A lysine in a loop between helices is the most distinctive residue of this site on a bacterial carrier domain-containing protein. It shares the surface with asparagines, serines and hydrophobic side chains, and the binder is an antibody Fv.

Target sequence: MTDAQKTAALEIMDLFKQAIWEVDQKQLDDLELNHQISSLGIDSVAMLEVIGFLEDELEIHLPDEMLANVKTVGDLAMAVSKVRAAA

Starting Fv: VH: QVQLVQSGAEVKKPGASVKVSCKASGYTSTSYVMHWVRQAPGQGLEWMGETNALYDYTTYNEKFKGKATMTRDTSTSTAYMELSSLRSEDTAVYYCTIDANKIPALAYWGQGTLVTVSS VL: DIVMTQTPLSLSVTPGQPASISCRSSQSLLQFLGTNWLEWYLQKPGQSPKLLIYKASNRASGVPDRFSGSGSGTDFTLKISRVEAEDVGVYYCFQSFDDPYTFGQGTKLEIK

Modelled complex:
């Protein structure tokens, strides 16, 4: 994995934190790419709204089959990066 | 085809250390997660942790923090797990297993390495 | 930690008859898009574990269609429609939803 890919992933992680704050008013100061999304204290409805926020902000669509394999923050960041590169 | 070949059985005394290797072949992606699973004699399976090659991090089951150290050498496609301060309770078969890219599950397993700790 | 509880812990089955194994998790394994991070493994005597089912209901490559997985959330079932001699071993459910990932206790299947 290149340094550019890591930088892009970290930028997407920061946007993810912003989305969680906007949707659920939850502040995640110490989030890392290896953290499990399931452990963030965010229910399924809120998480879908967070995904929608990311899609709107980045003007992308994240296919369900891609999101179905997401476990960590890093997995989400890579899914976003793949969709943006294909656009 | 993906194959995981582990180092051979080890017999150790309490207090010693052991390093188990797991060489992966037939895998064409650098984006894989190597897991370690142990099985004490006559017992079930227990997940110990994982190394993520994409993000260069390791996640340990808290139970094994300080006991196990998981590393890898990407130039040889070999993962390692070192167990320190061995006790008789550490006697087990230790497996390496890889999450497949298109099947997000423990799809490929090594043959297991028996580590026996006895005085 | 998510506790995975299997029932029964032992099965003795006449060849050709069905078998069913239950797995319950202490919390939901349902991902935000409805994916259940639940897997089934078979460990035949003297062998490494082998993947049977992933995402609760998907058969892994090479697994006979007599094996099926079902369930969602906290209740999952592995069914074998007609047990064969080669199915002998210990069956484990496994959650890969939240760390630490955890196995059930195992269910030993024998032929009588």
């Amino acid at each position: 994995m290149t340094d550019a890919q890591k930088t892009a992933a970290l930028e997407i992680m920061d946007l993810f934190k912003q989305a969680i704050w906007e949707v659920d008013q939850k502040q995640l100061d110490d989030l890392e790419l290896n953290h499990q999304i399931s452990s963030l204290g965010i229910d399924s409805v809120a998480m879908l709204e967070v995904i929608g926020f990311l899609e709107d902000e980045l003007e992308i669509h994240l296919p369900d089959e891609m999101l179905a394999n997401v476990k960590t923050v890093g997995d989400l960041a890579m899914a976003v990066s793949k969709v943006r590169a294909a656009a | 085809q993906v194959q995981l070949v582990q180092s051979g059985a080890e017999v150790k005394k309490p207090g010693a250390s052991v390093k188990v290797s797991c060489k992966a072949s037939g895998y064409t992606s650098t984006s894989y997660v190597m897991h370690w699973v142990r099985q004490a004699p006559g017992q079930g399976l227990e997940w110990m942790g994982e190394t993520n090659a994409l993000y260069d991090y390791t996640t340990y089951n808290e139970k094994f923090k300080g006991k196990a150290t998981m590393t890898r050498d990407t130039s040889t496609s070999t993962a390692y797990m070192e167990l320190s301060s061995l006790r008789s309770e550490d006697t087990a078969v230790y497996y390496c297993t890889i999450d497949a890219n298109k099947i997000p599950a423990l799809a490929y397993w090594g043959q297991g390495t028996l580590v026996t700790v006895s005085s | 930690d998510i506790v995975m509880t299997q029932t029964p812990l032992s099965l003795s089955v006449t060849p050709g008859q069905p078998a069913s194994i239950s797995c319950r998790s202490s919390q939901s394994l349902l991902q935000f898009l409805g994916t259940n991070w639940l897997e089934w493994y078979l460990q035949k005597p003297g062998q490494s574990p082998k993947l049977l089912i992933y995402k609760a209901s998907n058969r892994a490559s090479g697994v006979p269609d007599r094996f099926s997985g079902s369930g969602s959330g906290t209740d999952f079932t592995l069914k074998i429609s007609r047990v064969e001699a080669e199915d002998v071993g210990v069956y484990y459910c496994f959650q890969s939803f939240d760390d630490p990932y955890t196995f059930g206790q195992g269910t030993k299947l024998e032929i009588k």

All structures and outcomes here come from a prediction model rather than measurement, so real binding may differ. Numbering runs sequentially along each chain, and binder residues are labelled VH or VL.

That lysine, target K71, initially lies against VL W37 and hydrogen-bonds to VL S96. VH Y55 rests among target M1, L33, G74 and M78, while VL F32 covers target S44 and M47. Each mutant is made from the running best, beginning with this Fv.

The first mutant, VH D56→E and P104→A with VL F32→H and L33→V, is predicted to bind far worse. No reliable pose emerges, so only the old contacts offer clues. The VH residues had little or no contact, whereas in CDR-L1, VL F32 met target M47 and VL L33 met target D64 and L67. Making that pair smaller and more polar may cost hydrophobic contact.

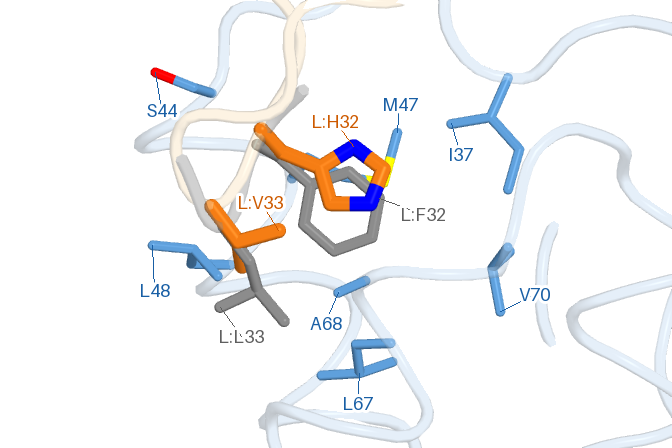
VL F32→H and L33→V near target S44, M47 and L67, with old side chains gray, new ones orange and target residues blue. Each close-up shows one of several predicted models, with close polar atoms joined by dashes; the discussion ignores those that don't recur across predictions.

VL Q31→F with D98→T leaves predicted binding about the same. In CDR-L1, the glutamine's hydrogen bond to the target L67 backbone gives way to ring contacts with target I37 and S38, apparently an even trade. In CDR-L3, threonine keeps the aspartate's bond to target S39 and adds one to Q36. Neither mutation is kept.

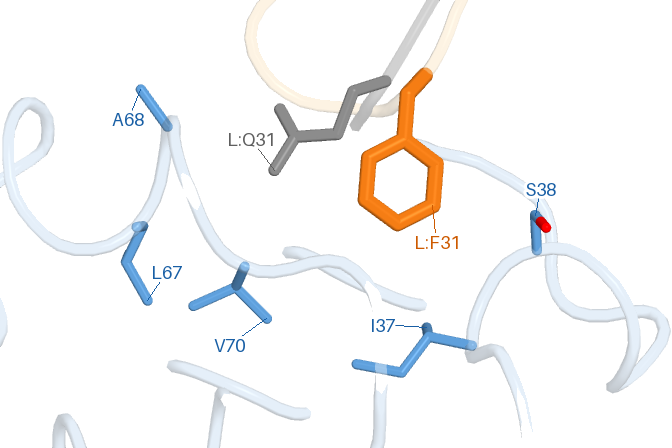
VL Q31→F with target I37, S38, L67 and A68.

Combining VH L54→Y, Y55→K and P104→D with VL L33→T is predicted to impair binding severely. The complex cannot be modelled with confidence. One suspect is the lysine in CDR-H2, which puts a charge where a ring lay among target methionines and a leucine, but the other mutations may contribute.

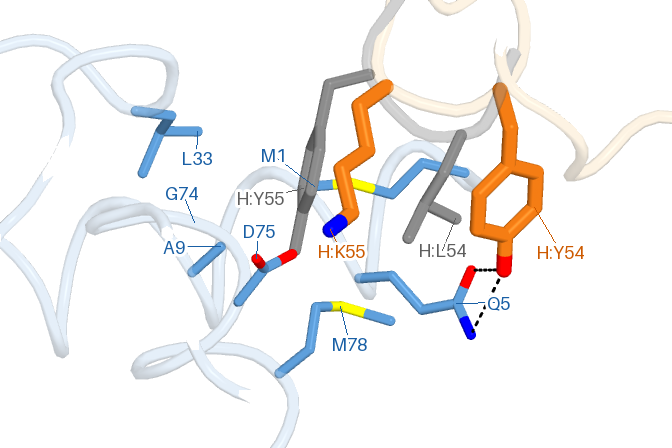
VH Y55→K and L54→Y near target M1, L33, G74 and M78.

The mutant with VH L54→N and Y57→E plus VL F32→L and K55→S is also predicted to bind far worse. The original VH residues touched target M1 and N34, VL F32 covered target M47, and VL K55 in CDR-L2 hydrogen-bonded to target N69. Disturbing so many supports may be too much, though there is no dependable pose to check.

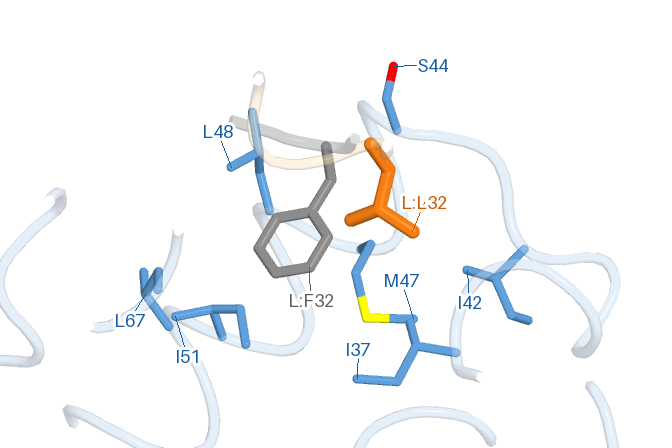
VL F32→L among target I37, S44, M47 and L67.

With VL T35→Y and F97→N, predicted binding is essentially unchanged. The new CDR-L1 tyrosine leans on target A68, which threonine only grazed. In CDR-L3, asparagine loses the ring's contact with target S38 but retains the hydrogen bond, which uses the binder's backbone. Gain and loss may cancel, and the starting Fv remains the running best.

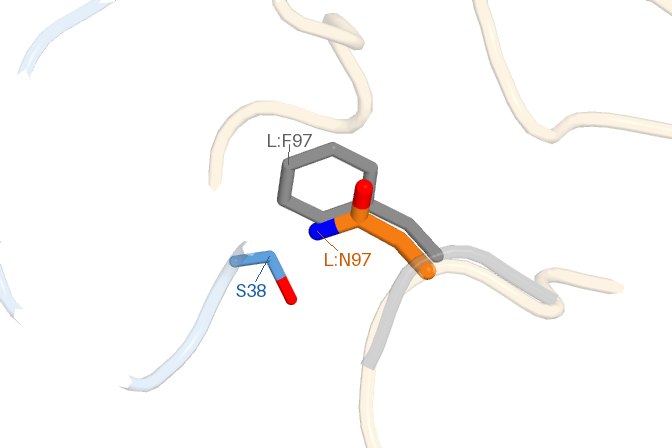
VL F97→N beside target S38.

VH P104→R together with VL D99→N is predicted to improve binding. Proline in CDR-H3 hardly reached target N69. Arginine bonds to that residue's backbone and forms a salt bridge with target D75, although it also lies against the positive target K71. VL position 99, in CDR-L3, only brushes target Q36 before and after. The salt bridge is a tempting explanation, but removing the aspartate's charge could matter too. Both mutations carry forward.

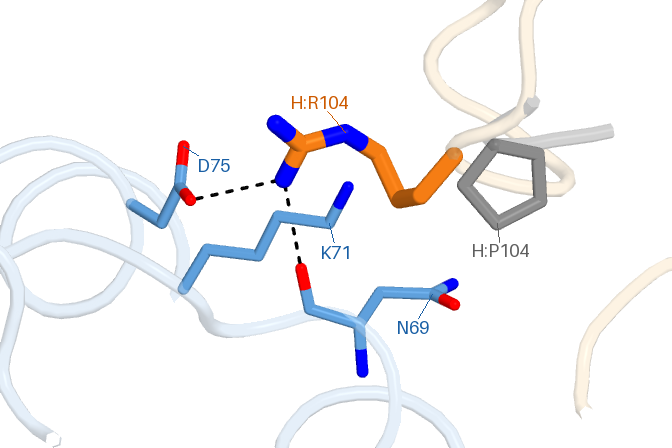
VH P104→R with target N69, K71 and D75.

Adding VH T59→I and D99→S with VL L33→T and F97→Y is predicted to impair binding greatly. Isoleucine cannot make the side-chain hydrogen bond that VH T59, in CDR-H2, gave target N34, and threonine offers less hydrophobic surface than the leucine beside target L67. Without a trustworthy pose, these remain guesses.

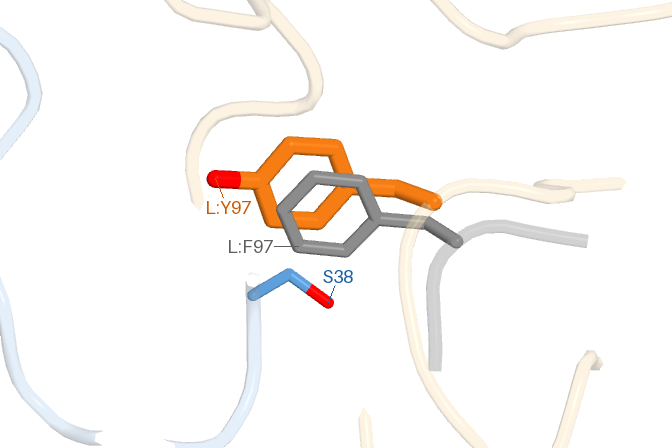
VL F97→Y next to target S38.

A mutant carrying VL E39→Y and F97→H is predicted to bind much worse. The Fv sits differently, with histidine against target K71 where phenylalanine had engaged target S38. The CDR-L1 glutamate only skirted target K71, and its replacement finds no steady partner. Losing a negative charge near the lysine might help explain the shift.

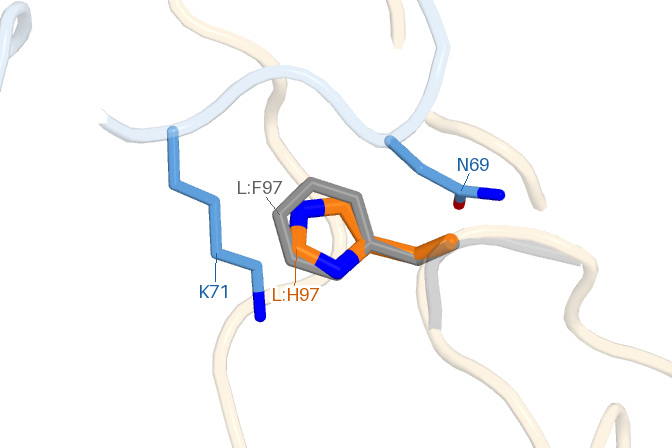
VL F97→H near target N69 and K71, with the old binder overlaid on the new pose.

VH Y55→N paired with VL L33→Y is predicted to impair binding. The VH tyrosine spanned target M1, A9, L33, G74 and M78, of which asparagine reaches only M1. The new VL tyrosine gains a hydrogen bond to target D64, while bonds to target T72 and L67 disappear elsewhere. Uncovering the hydrophobic patch seems the likeliest cost.

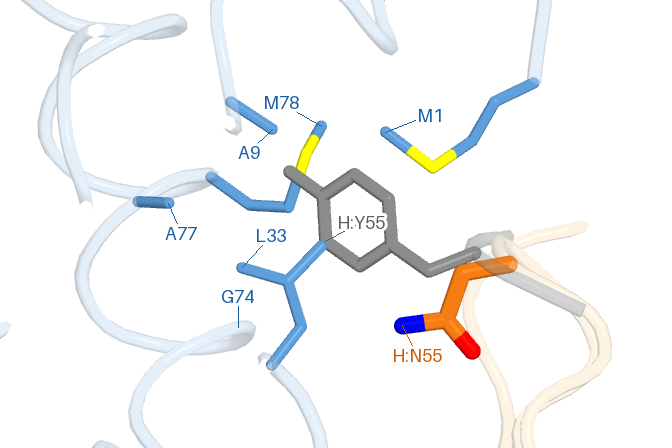
VH Y55→N among target M1, A9, L33, G74 and M78.

With VL L33→A and F97→Y, the Fv is predicted to bind better. Alanine keeps leucine's contact with target L67 but gives up D64 and A68, and neighbouring VL F32 now reaches target V70. Tyrosine engages target S38 just as phenylalanine did. A smaller side chain may let CDR-L1 settle differently, though contacts are also lost elsewhere and the gain is not clearly explained. Both mutations join the running best.

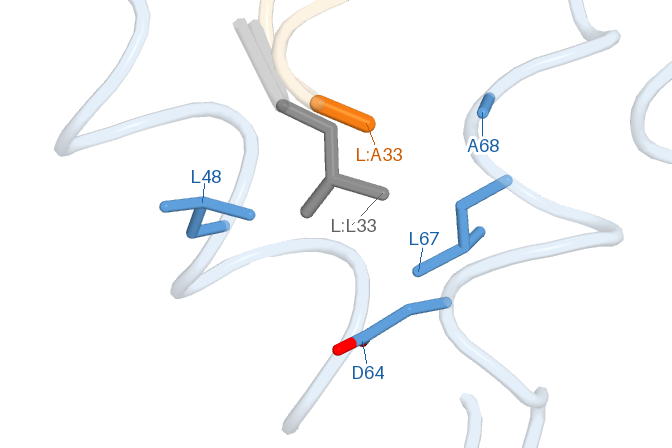
VL L33→A with target L48, D64, L67 and A68.

VL W37→E and Y97→S make no appreciable difference to predicted binding. In CDR-L1, tryptophan's broad contact with target N69 and K71 becomes a salt bridge to K71, suggesting that either a ring or an opposite charge can partner this lysine. Serine preserves the backbone bond to target S38 without the ring's packing. This pair is not retained.

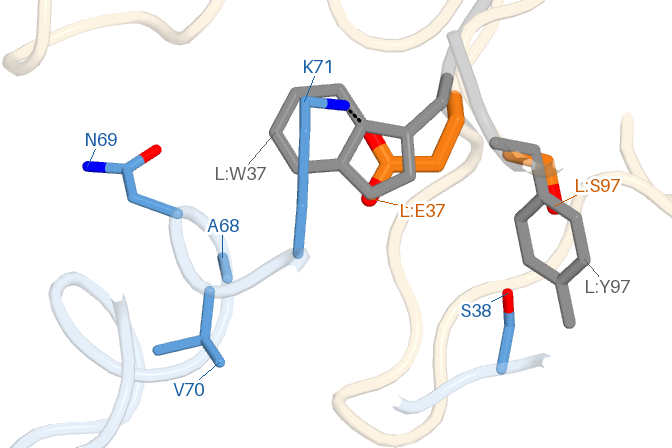
VL W37→E and Y97→S near target S38, N69 and K71.

The combination of VH A100→L and K102→S with VL Q31→D and N99→R is predicted to improve binding. Where asparagine scarcely met target Q36, arginine lies along it, bonds to it through its own backbone, and reaches the backbone of target N34. The two CDR-H3 positions have little or no contact either way, and VL D31 loses the glutamine's bonds to the target L67 and V70 backbones. The long, hydrogen-donating arginine looks the best explanation, although new contacts elsewhere, including VH N101 against target M78, may help. All four mutations are kept.

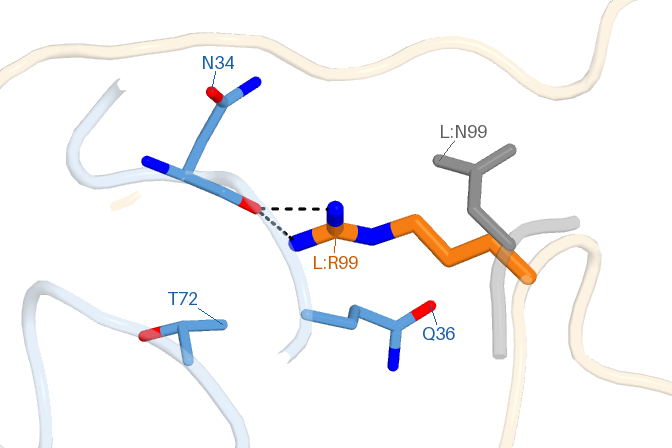
VL N99→R with target N34, Q36 and T72.

VH R104→A with VL R99→D is predicted to impair binding sharply. Alanine gives up the salt bridge to target D75 and the bond to the N69 backbone, and aspartate loses the bonds to target N34 and Q36. This mutant alone cannot tell us which arginine matters more.

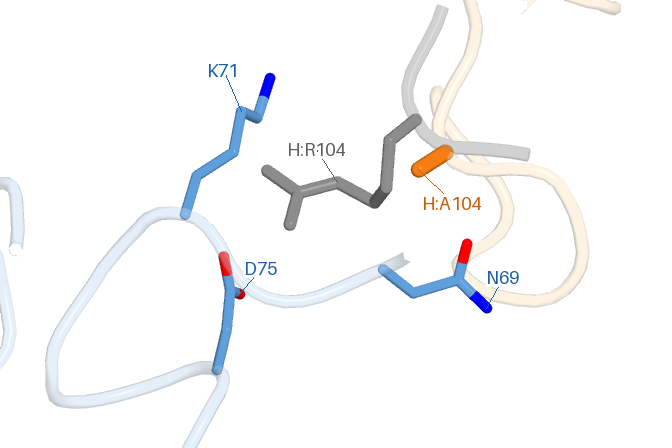
VH R104→A near target N69, K71 and D75.

For VH R104→G with VL D98→E, binding is predicted to stay about level. Glycine holds none of the arginine's contacts, and glutamate loses the aspartate's hydrogen bond to target S39. The salt bridge to target D75 therefore appears dispensable here. That points to VL position 99 in the previous loss, and perhaps in the earlier gain with VL D99→N, although glycine and alanine may shape a loop differently. The running best is unchanged.

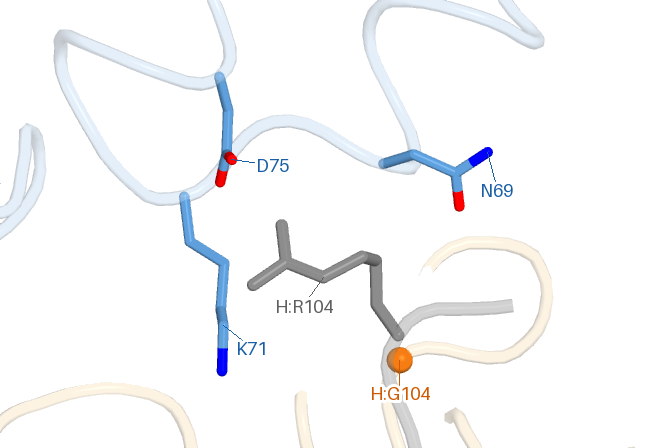
VH R104→G near target N69, K71 and D75.

An Fv with VH Y57→T and VL D31→L is predicted to bind worse. In CDR-H2, threonine still touches target N34 but lacks the ring's reach to target L33. Leucine finds target S38 where aspartate had only marginal contacts, while VL W37 and K55 lose hold of target A68. Either the missing ring or this rearrangement could be responsible, and neither mutation is kept.

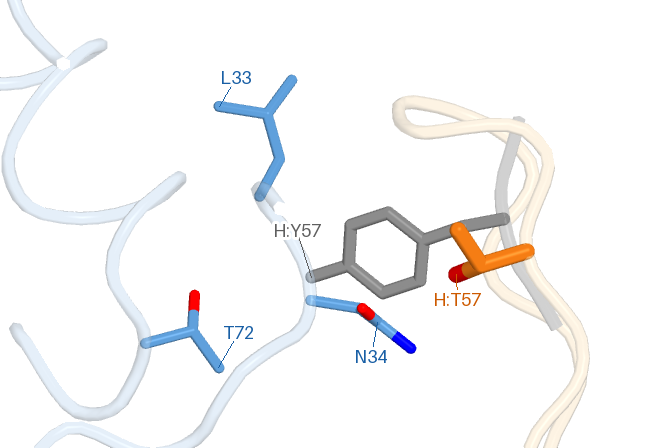
VH Y57→T with target L33, N34 and T72.

The overall best carries VH A100→L, K102→S and P104→R with VL Q31→D, L33→A, F97→Y and D99→R. It is predicted to bind far better than the starting Fv, with a confidently modelled interface.

Final Fv: VH: QVQLVQSGAEVKKPGASVKVSCKASGYTSTSYVMHWVRQAPGQGLEWMGETNALYDYTTYNEKFKGKATMTRDTSTSTAYMELSSLRSEDTAVYYCTIDLNSIRALAYWGQGTLVTVSS VL: DIVMTQTPLSLSVTPGQPASISCRSSQSLLDFAGTNWLEWYLQKPGQSPKLLIYKASNRASGVPDRFSGSGSGTDFTLKISRVEAEDVGVYYCFQSYDRPYTFGQGTKLEIK

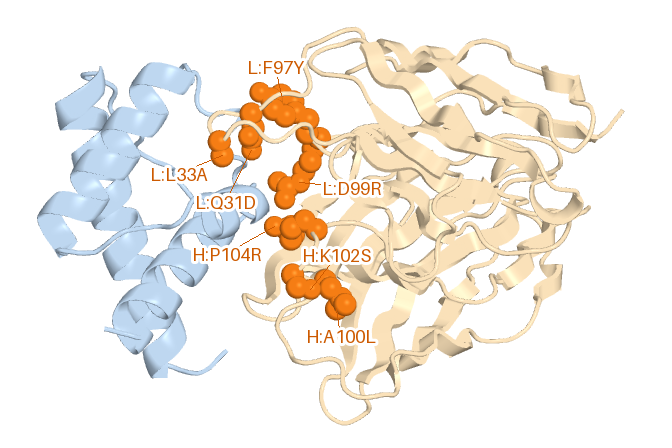
The whole final complex, with the target pale blue, the binder pale orange and side chains that differ from the start as orange spheres.

Since every mutant combines mutations, what this target wants at any one position is an inference. The predictions favor aromatic rings at VH 55 and 57, over the patch around target M1, L33 and G74, and phenylalanine at VL 32 against target M47, with a small alanine beside it at VL 33. At VL 99 they favor a long hydrogen-bond donor, arginine, reaching target N34 and Q36.

There is more freedom around target K71, where VL 37 can be tryptophan or glutamate and VH 104 can be arginine or glycine. VL 97 bonds through its backbone and accepts several side chains, with tyrosine in the best design. The predictions argue against aspartate at VL 99, small polar or charged replacements for the CDR-H2 tyrosines, and the pairing of VL Y39 with VL H97.